# Reading a minibinder interface on regucalcin

The target is regucalcin from Mucilaginibacter gotjawali, possibly a single domain of the protein. Its binding site combines two largely hydrophobic strand segments with neighbouring proline-containing loops and a short helical stretch.

Target sequence: MADFGLGTMSHTDEPEKGSFYVLDTNHSVTKKMSNVSISNGMAWSADHKIFYYIDTPTFTVVAYDFDKKTAEISNKRIIINIPKEDGSPDGMTIDSGGMLWIAHWDGWQITRWNPDTGKKLLSIPLPAARITSCAFGGDNLEDLYITSAKIGLNNDQLASQPLAGSLFVIKNIGYKGLPAFQFGSQ

Starting minibinder, 67 residues: MKFTITLLTGDDDDTVTIVIDYERKLVTVTVNRDGESKSAVEPLKSPSDKIQELIYEKGDIRPTLRR

Backbone model:
Amino acid sequence: MADFGLGTMSHTDEPEKGSFYVLDTNHSVTKKMSNVSISNGMAWSADHKIFYYIDTPTFTVVAYDFDKKTAEISNKRIIINIPKEDGSPDGMTIDSGGMLWIAHWDGWQITRWNPDTGKKLLSIPLPAARITSCAFGGDNLEDLYITSAKIGLNNDQLASQPLAGSLFVIKNIGYKGLPAFQFGSQ
Amino acid sequence: MKFTITLLTGDDDDTVTIVIDYERKLVTVTVNRDGESKSAVEPLKSPSDKIQELIYEKGDIRPTLRR
Repeated sequence: MADFGLGTMSHTDEPEKGSFYVLDTNHSVTKKMSNVSISNGMAWSADHKIFYYIDTPTFTVVAYDFDKKTAEISNKRIIINIPKEDGSPDGMTIDSGGMLWIAHWDGWQITRWNPDTGKKLLSIPLPAARITSCAFGGDNLEDLYITSAKIGLNNDQLASQPLAGSLFVIKNIGYKGLPAFQFGSQ
Repeated sequence: MKFTITLLTGDDDDTVTIVIDYERKLVTVTVNRDGESKSAVEPLKSPSDKIQELIYEKGDIRPTLRR
């Protein structure tokens, strides 16, 4: 099955020079947008000392201490408990204020969280049940791109969700993303 | 606080715009299709039902609601 992604992919230290790529069912890579951050259920703090990871089956976000020199992680701790009624946490990204943005499979929303307090700061509803990822994009990383899926929806569900699988955009959302962290980049 | 959500499509003539207004507790959905614009306003609870209903009327598809 093709993986769909929304994010910034860069082989340099230039934080604003990423592109969005989609891998479809024939495994071709198509550039769809530029200047987007990568979202994949992982995020690093701005100083790269903390690695955040979504543990979907447990409905938690965990944090690890991250050693940039060795890529080793340690000191696992649960920092966010996601209510089951919010929908399964899937993709995640981080904004420049250090807050985590989470897409919710079967949750009809993206949410913003404070990783230091574990509190939900914001919910943005969307007209598709299966929200899969979100990432900041645009020239200044001030636009939020949001992916959704129609995979696994039966015919009645597909008929009731005409926007399932759509790519949603919130331009000038009022928050700014961080450039994607590229371990091993030259 | 407001958020404007749009669909990123390859066809600029047909658009769906969703404005979520947290101060007024309203969601406004605007559908532009074939040069015609229609809008609906709903309370901010769950915009999915009304958004889908409006789109279905434009797309000639009966919705089956799911929770």

All structures here are computed, and every verdict on binding comes from a prediction rather than a measurement. Each trial mutates the binder and is compared with the reference, the best design up to that point.

## Trial 1

Q: What does p.Thr6Lys do in the binder's first strand?

A: It is expected to hurt badly. Thr6 forms a backbone hydrogen bond with target Val169, whereas the lysine variant has no reliable docked position. Lysine has the same backbone groups, so its long, charged side chain is the likely problem.

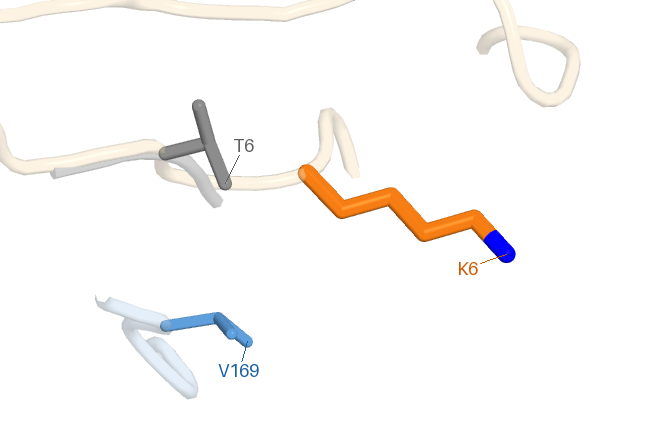
The p.Thr6Lys mutation near target Val169, with the old side chain gray, the new one orange and the target blue. In every panel, a dashed line is a polar contact in that particular model; some don't hold up in repeat predictions, and the text doesn't count them.

## Trial 2

Q: How does p.Phe3Tyr/p.Leu44Met/p.Tyr56Phe fare?

A: The modelled interaction gets much weaker, and no convincing complex emerges. In the reference, Phe3 fills a hydrophobic patch around target Ile124 and Ile170, Leu44 only grazes target Pro125, and Tyr56 hydrogen-bonds to the target backbone from Ala159 to Gln161. Losing the Tyr56 hydroxyl could matter, but no mutation is isolated.

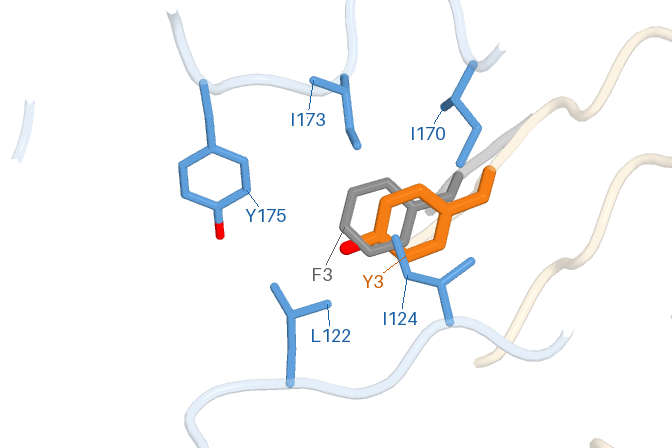
The p.Phe3Tyr mutation beside target Leu122, Ile124, Ile170, Ile173 and Tyr175.

## Trial 3

Q: What follows from p.Leu7Ala/p.Arg62Trp?

A: The pair is expected to help, and becomes the reference. Ala7 keeps leucine's contacts with target Leu163 and Phe168 but gives up Ser166. In a binder loop, Trp62 rests against target Pro162, where arginine had no stable partner. Aromatic rings suit proline's nonpolar face, though either mutation could supply the gain.

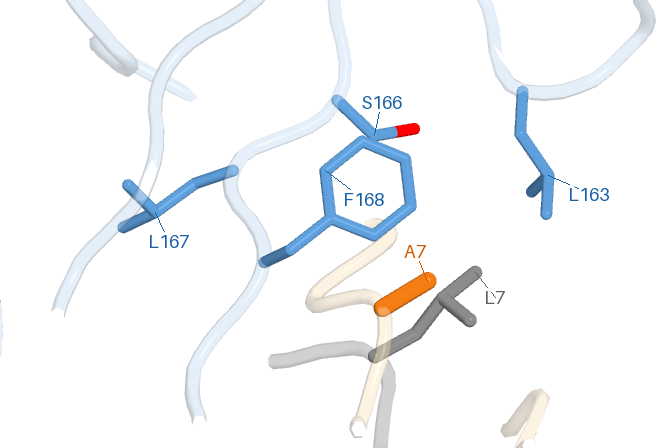
The p.Leu7Ala mutation near target Leu163, Ser166 and Phe168.

## Trial 4

Q: What is the effect of p.Ile20Phe/p.Tyr22Lys?

A: Predicted binding weakens sharply. Phe20, in the second strand, meets target Pro125 just as isoleucine does. Loop residue Lys22 lacks tyrosine's hydrogen bond to the target Ser123 backbone, and binder Phe3 loses target Ile170. Together the changes appear to loosen this end of the interface.

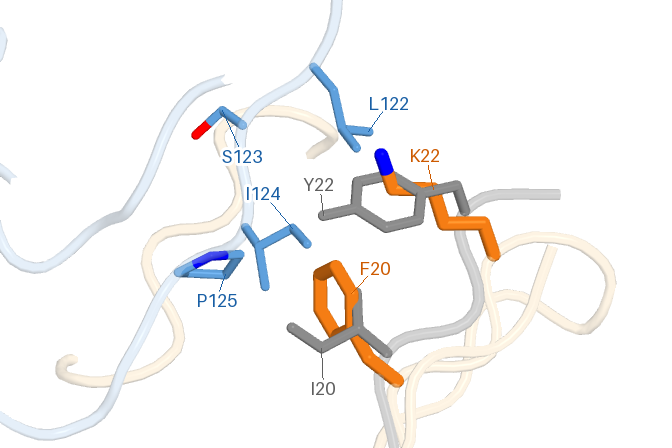
The p.Ile20Phe/p.Tyr22Lys mutations beside target Leu122 through Pro125.

## Trial 5

Q: How does the binder respond to p.Tyr22Glu/p.Ile51Arg/p.Trp62Val?

A: A large loss of affinity is predicted, and the binder shifts position. Glu22 drops the bond to target Ser123, and Val62 no longer reaches target Pro162. In the helix, Arg51 trades isoleucine's packing against target Pro125 for glancing contacts around Asp106 and Trp108. Charge probably suits that proline poorly, but three contacts go at once.

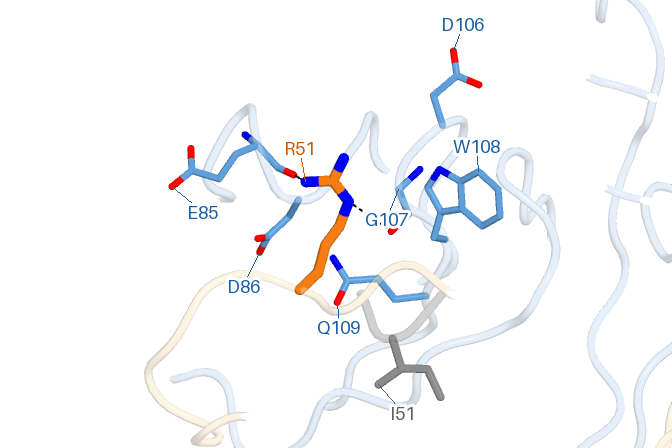
The p.Ile51Arg mutation with target Glu85, Asp106, Gly107 and Trp108.

## Trial 6

Q: What happens with p.Phe3Asn/p.Leu8Glu/p.Arg66Thr?

A: These mutations are expected to hurt severely, leaving no trustworthy binding arrangement. In the reference, Phe3 covers the target's Ile124 patch, Leu8 lies against target Leu167 and Val169, and Arg66 touches target Ala159. Making two hydrophobic strand positions polar plausibly removes much of the reward for burying this surface.

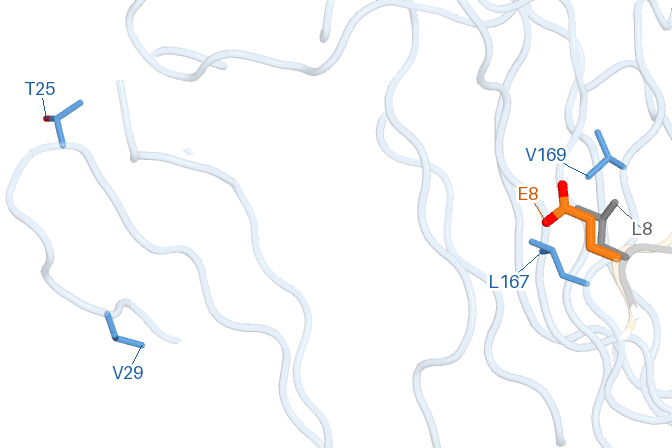
The p.Leu8Glu mutation near target Leu167 and Val169.

## Trial 7

Q: What does p.Thr6Val change?

A: The modelled interaction stays about level, so the mutation is not kept. Valine resembles threonine in shape and preserves the backbone bond to target Val169. Binder Ile51 adds a contact with target Leu126, without evident benefit.

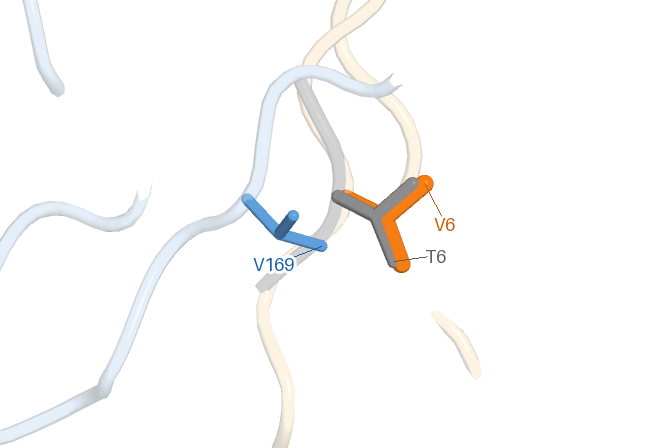
The p.Thr6Val mutation beside target Val169.

## Trial 8

Q: Where does p.Phe3Tyr/p.Ile51Leu lead?

A: The modelled interaction gets stronger, making this the reference. Helix residue Leu51 spans target Pro125, Leu126 and Pro127, where isoleucine meets only Pro125. Tyr3 retains just Ile124 and Ile173 of phenylalanine's target patch, and binder Tyr22 loses its bond to target Ser123. Leucine's different branching may fit the loop better, though its contribution is not isolated.

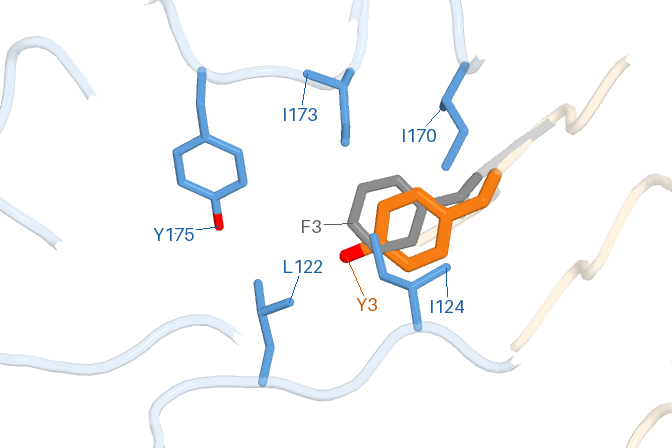
The p.Phe3Tyr mutation among target Leu122, Ile124, Ile170, Ile173 and Tyr175.

## Trial 9

Q: What does p.Thr6Val do in this background?

A: Here it is expected to help, and it is carried forward. The backbone bond to target Val169 remains, and binder Thr4 gains another with target Lys171. Valine favours strand geometry and may extend the pairing, but its neutral result in trial 7 suggests that this depends on context.

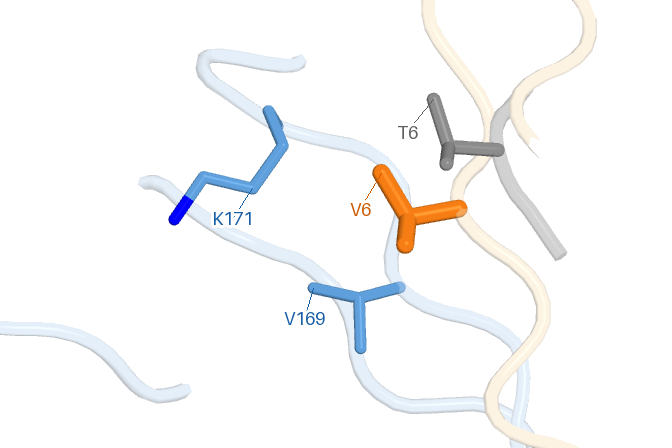
The p.Thr6Val mutation with target Val169 and Lys171.

## Trial 10

Q: How does p.Ile18Val/p.Leu51Phe compare with the reference?

A: Its modelled interaction is far weaker. The shorter Val18, in the second strand, scarcely reaches target Pro127, while Phe51 adds target Trp108 to leucine's contacts. Despite gains elsewhere, binder Tyr56 loses its hold on target Pro127, and the bond from Thr4 to target Lys171 disappears. Repacking around the proline may disturb both regions.

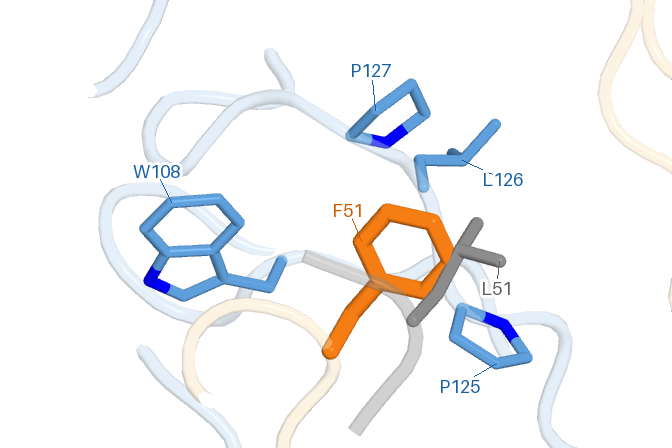
The p.Leu51Phe mutation beside target Trp108, Pro125, Leu126 and Pro127.

## Trial 11

Q: What comes of p.Ser39Thr?

A: Predicted binding is essentially unchanged, and the reference stands. Neither side chain at this fourth-strand position makes lasting contact with the target.

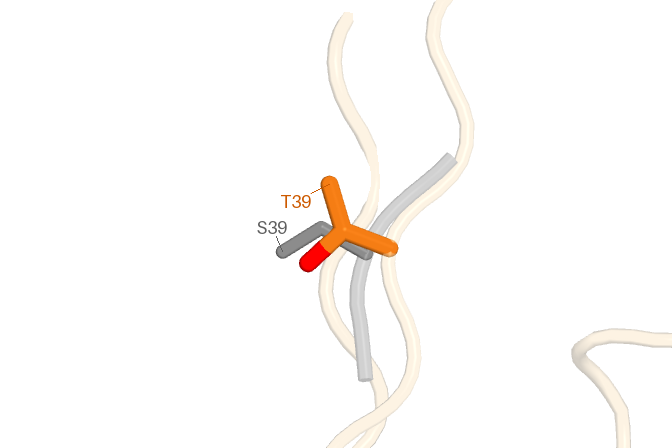
The p.Ser39Thr mutation, with no target residue near enough to draw.

## Trial 12

Q: What is the outcome of p.Ile18Met?

A: This single mutation is expected to hurt greatly. Met18 still touches target Pro127, but binder Leu51 no longer does. Hydrogen bonds from Thr4 to target Lys171 and from Tyr56 to target Leu163 also vanish, although some contacts form elsewhere. Isoleucine's compact, branched shape may organize its neighbours better than flexible methionine can.

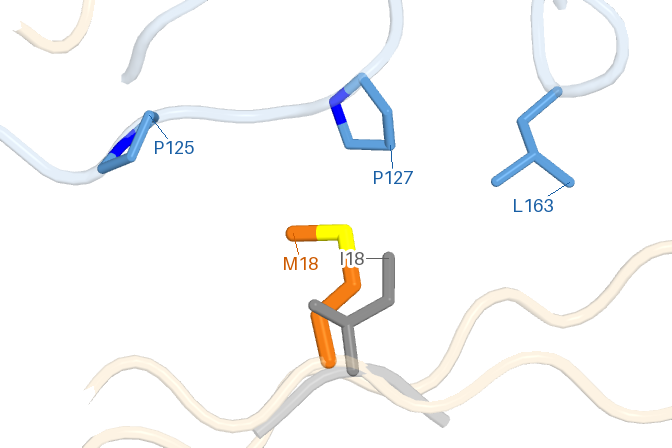
The p.Ile18Met mutation near target Pro125, Pro127 and Leu163.

## Trial 13

Q: How does p.Leu26Thr affect the design?

A: It is expected to make little difference and is not adopted. This third-strand position has no persistent target contact before or after, which probably explains its tolerance.

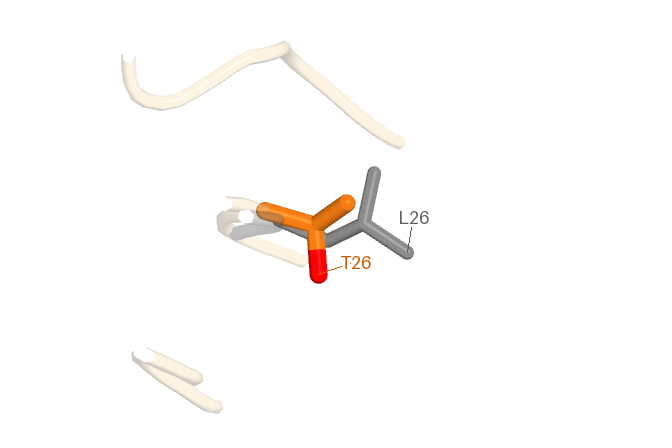
The p.Leu26Thr mutation, with no target residue within drawing range.

## Trial 14

Q: What results from p.Tyr3Val/p.Leu8Ser/p.Tyr22Met?

A: The modelled interaction weakens greatly. Val3 keeps tyrosine's current contacts with target Ile124 and Ile170, and position 22 remains marginal. Ser8 holds the backbone bond to target Leu167 but loses the packing against it, while binder Thr4 releases target Lys171. Smaller side chains at both ends may leave the strand less securely seated.

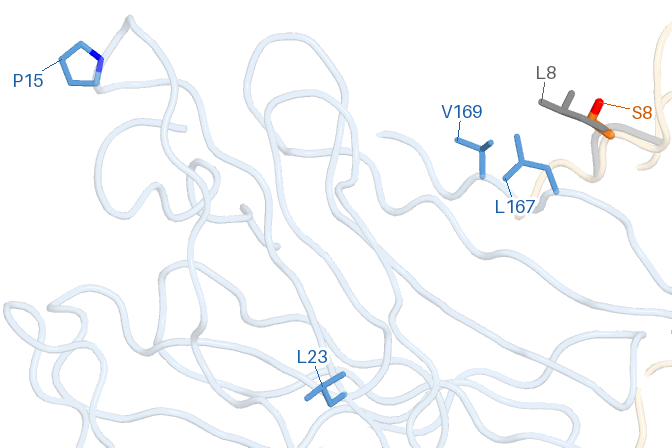
The p.Leu8Ser mutation near target Leu167 and Val169.

## Trial 15

Q: What about p.Leu8Val?

A: Predicted affinity holds roughly steady, so Leu8 stays. Like serine, valine keeps the backbone bond to target Leu167 and loses the side-chain packing. That lost contact alone is therefore unlikely to explain trial 14.

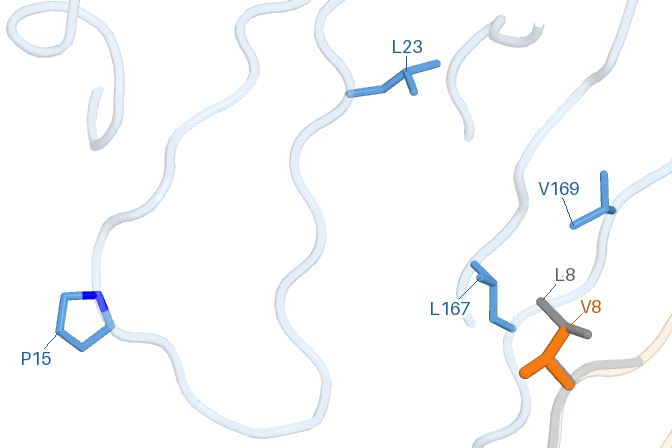
The p.Leu8Val mutation beside target Leu167 and Val169.

## Trial 16

Q: How does p.Tyr3Met/p.Leu51Phe/p.Tyr56Arg turn out?

A: The combination is expected to hurt substantially. Met3 and Phe51 keep their predecessors' partners, but binder Ile20 loses target Pro125. Loop residue Tyr56 hydrogen-bonds to the backbone of target Pro127 and Leu163 and also packs against Gln161 and Pro162; Arg56 retains none of this. That is the most visible loss, though the other mutations may contribute.

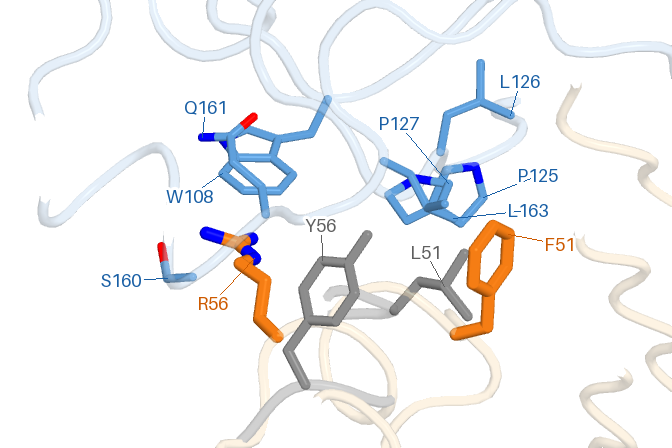
The p.Leu51Phe/p.Tyr56Arg mutations near target Pro125, Leu126, Pro127, Gln161 and Leu163.

## Trial 17

Q: What does p.Leu8Phe/p.Ser39Thr/p.Glu42Lys bring?

A: The modelled interaction strengthens, and all three mutations join the reference. Phe8 keeps leucine's hold on target Leu167 and adds Val169, while binder Leu65 gains target Ser160. Positions 39 and 42, in the fourth strand, remain clear of the target. The broader ring is a plausible cause, especially as p.Ser39Thr alone is neutral, but the charge reversal could also matter.

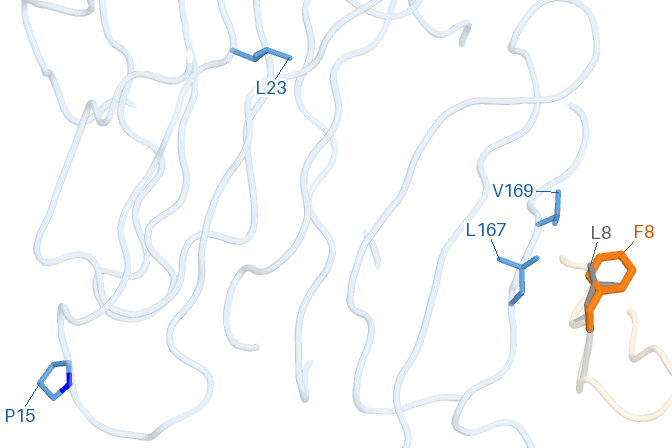
The p.Leu8Phe mutation beside target Leu167 and Val169.

## Trial 18

Q: What is the effect of p.Tyr3Phe/p.Leu51Phe?

A: Predicted binding becomes much weaker, so neither is kept. Phe3 adds target Leu122 and Ile173, and Phe51 keeps leucine's partners, but binder Leu65 loses target Ser160 and Pro162. These contacts do not fully explain the drop. Every variant carrying Phe51 fares poorly, suggesting excess bulk, although it never appears alone.

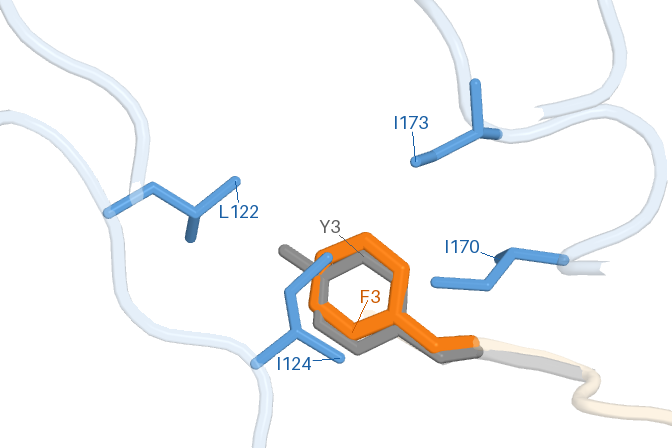
The p.Tyr3Phe mutation with target Leu122, Ile124, Ile170 and Ile173.

## The resulting design

The best design comes from trial 17 and carries p.Phe3Tyr/p.Thr6Val/p.Leu7Ala/p.Leu8Phe/p.Ser39Thr/p.Glu42Lys/p.Ile51Leu/p.Arg62Trp. Its interface is modelled with confidence, and its predicted binding is far stronger than the starting design's.

Final sequence: MKYTIVAFTGDDDDTVTIVIDYERKLVTVTVNRDGESKTAVKPLKSPSDKLQELIYEKGDIWPTLRR

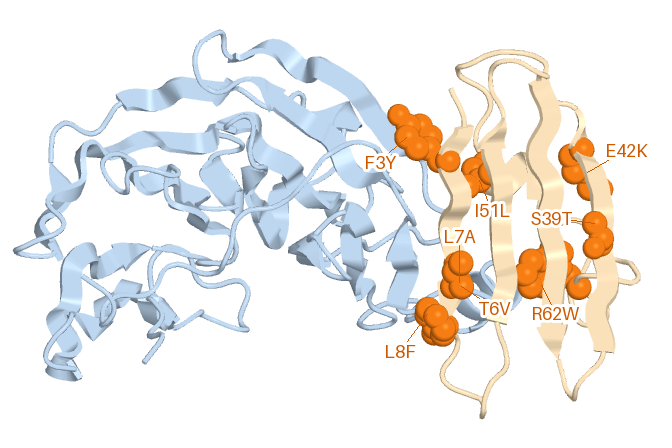
The whole final complex, with the target pale blue, the binder pale orange and side chains that differ from the start as orange spheres.

## What this target wants

The predictions favor a binder strand whose positions 4, 6 and 8 pair through the backbone with target Lys171, Val169 and Leu167. Its side chains are mostly hydrophobic: Tyr3 against target Ile124 and Ile170, Ile5 against Leu126, Phe168 and Ile170, strand-forming Val6, small Ala7, and Phe8 over target Leu167 and Val169.

Around target Pro125 and Pro127, they favor medium aliphatic side chains: binder Ile18, Ile20, Leu51 and Ile55. Near target Pro162, the preferred design uses aromatics, with Trp62 packing and Tyr56 both packing and hydrogen-bonding. Binder Arg66 adds a salt bridge to target Asp156, whose value is not tested separately.

The clearest things to avoid are lysine at binder position 6 and methionine at 18, each predicted to be very costly alone. Combined mutations also caution against polar residues at 3 and 8, arginine or phenylalanine at 51, and replacing Tyr56. Throughout, a mutation's effect on neighbouring contacts appears to matter as much as the contacts it makes itself.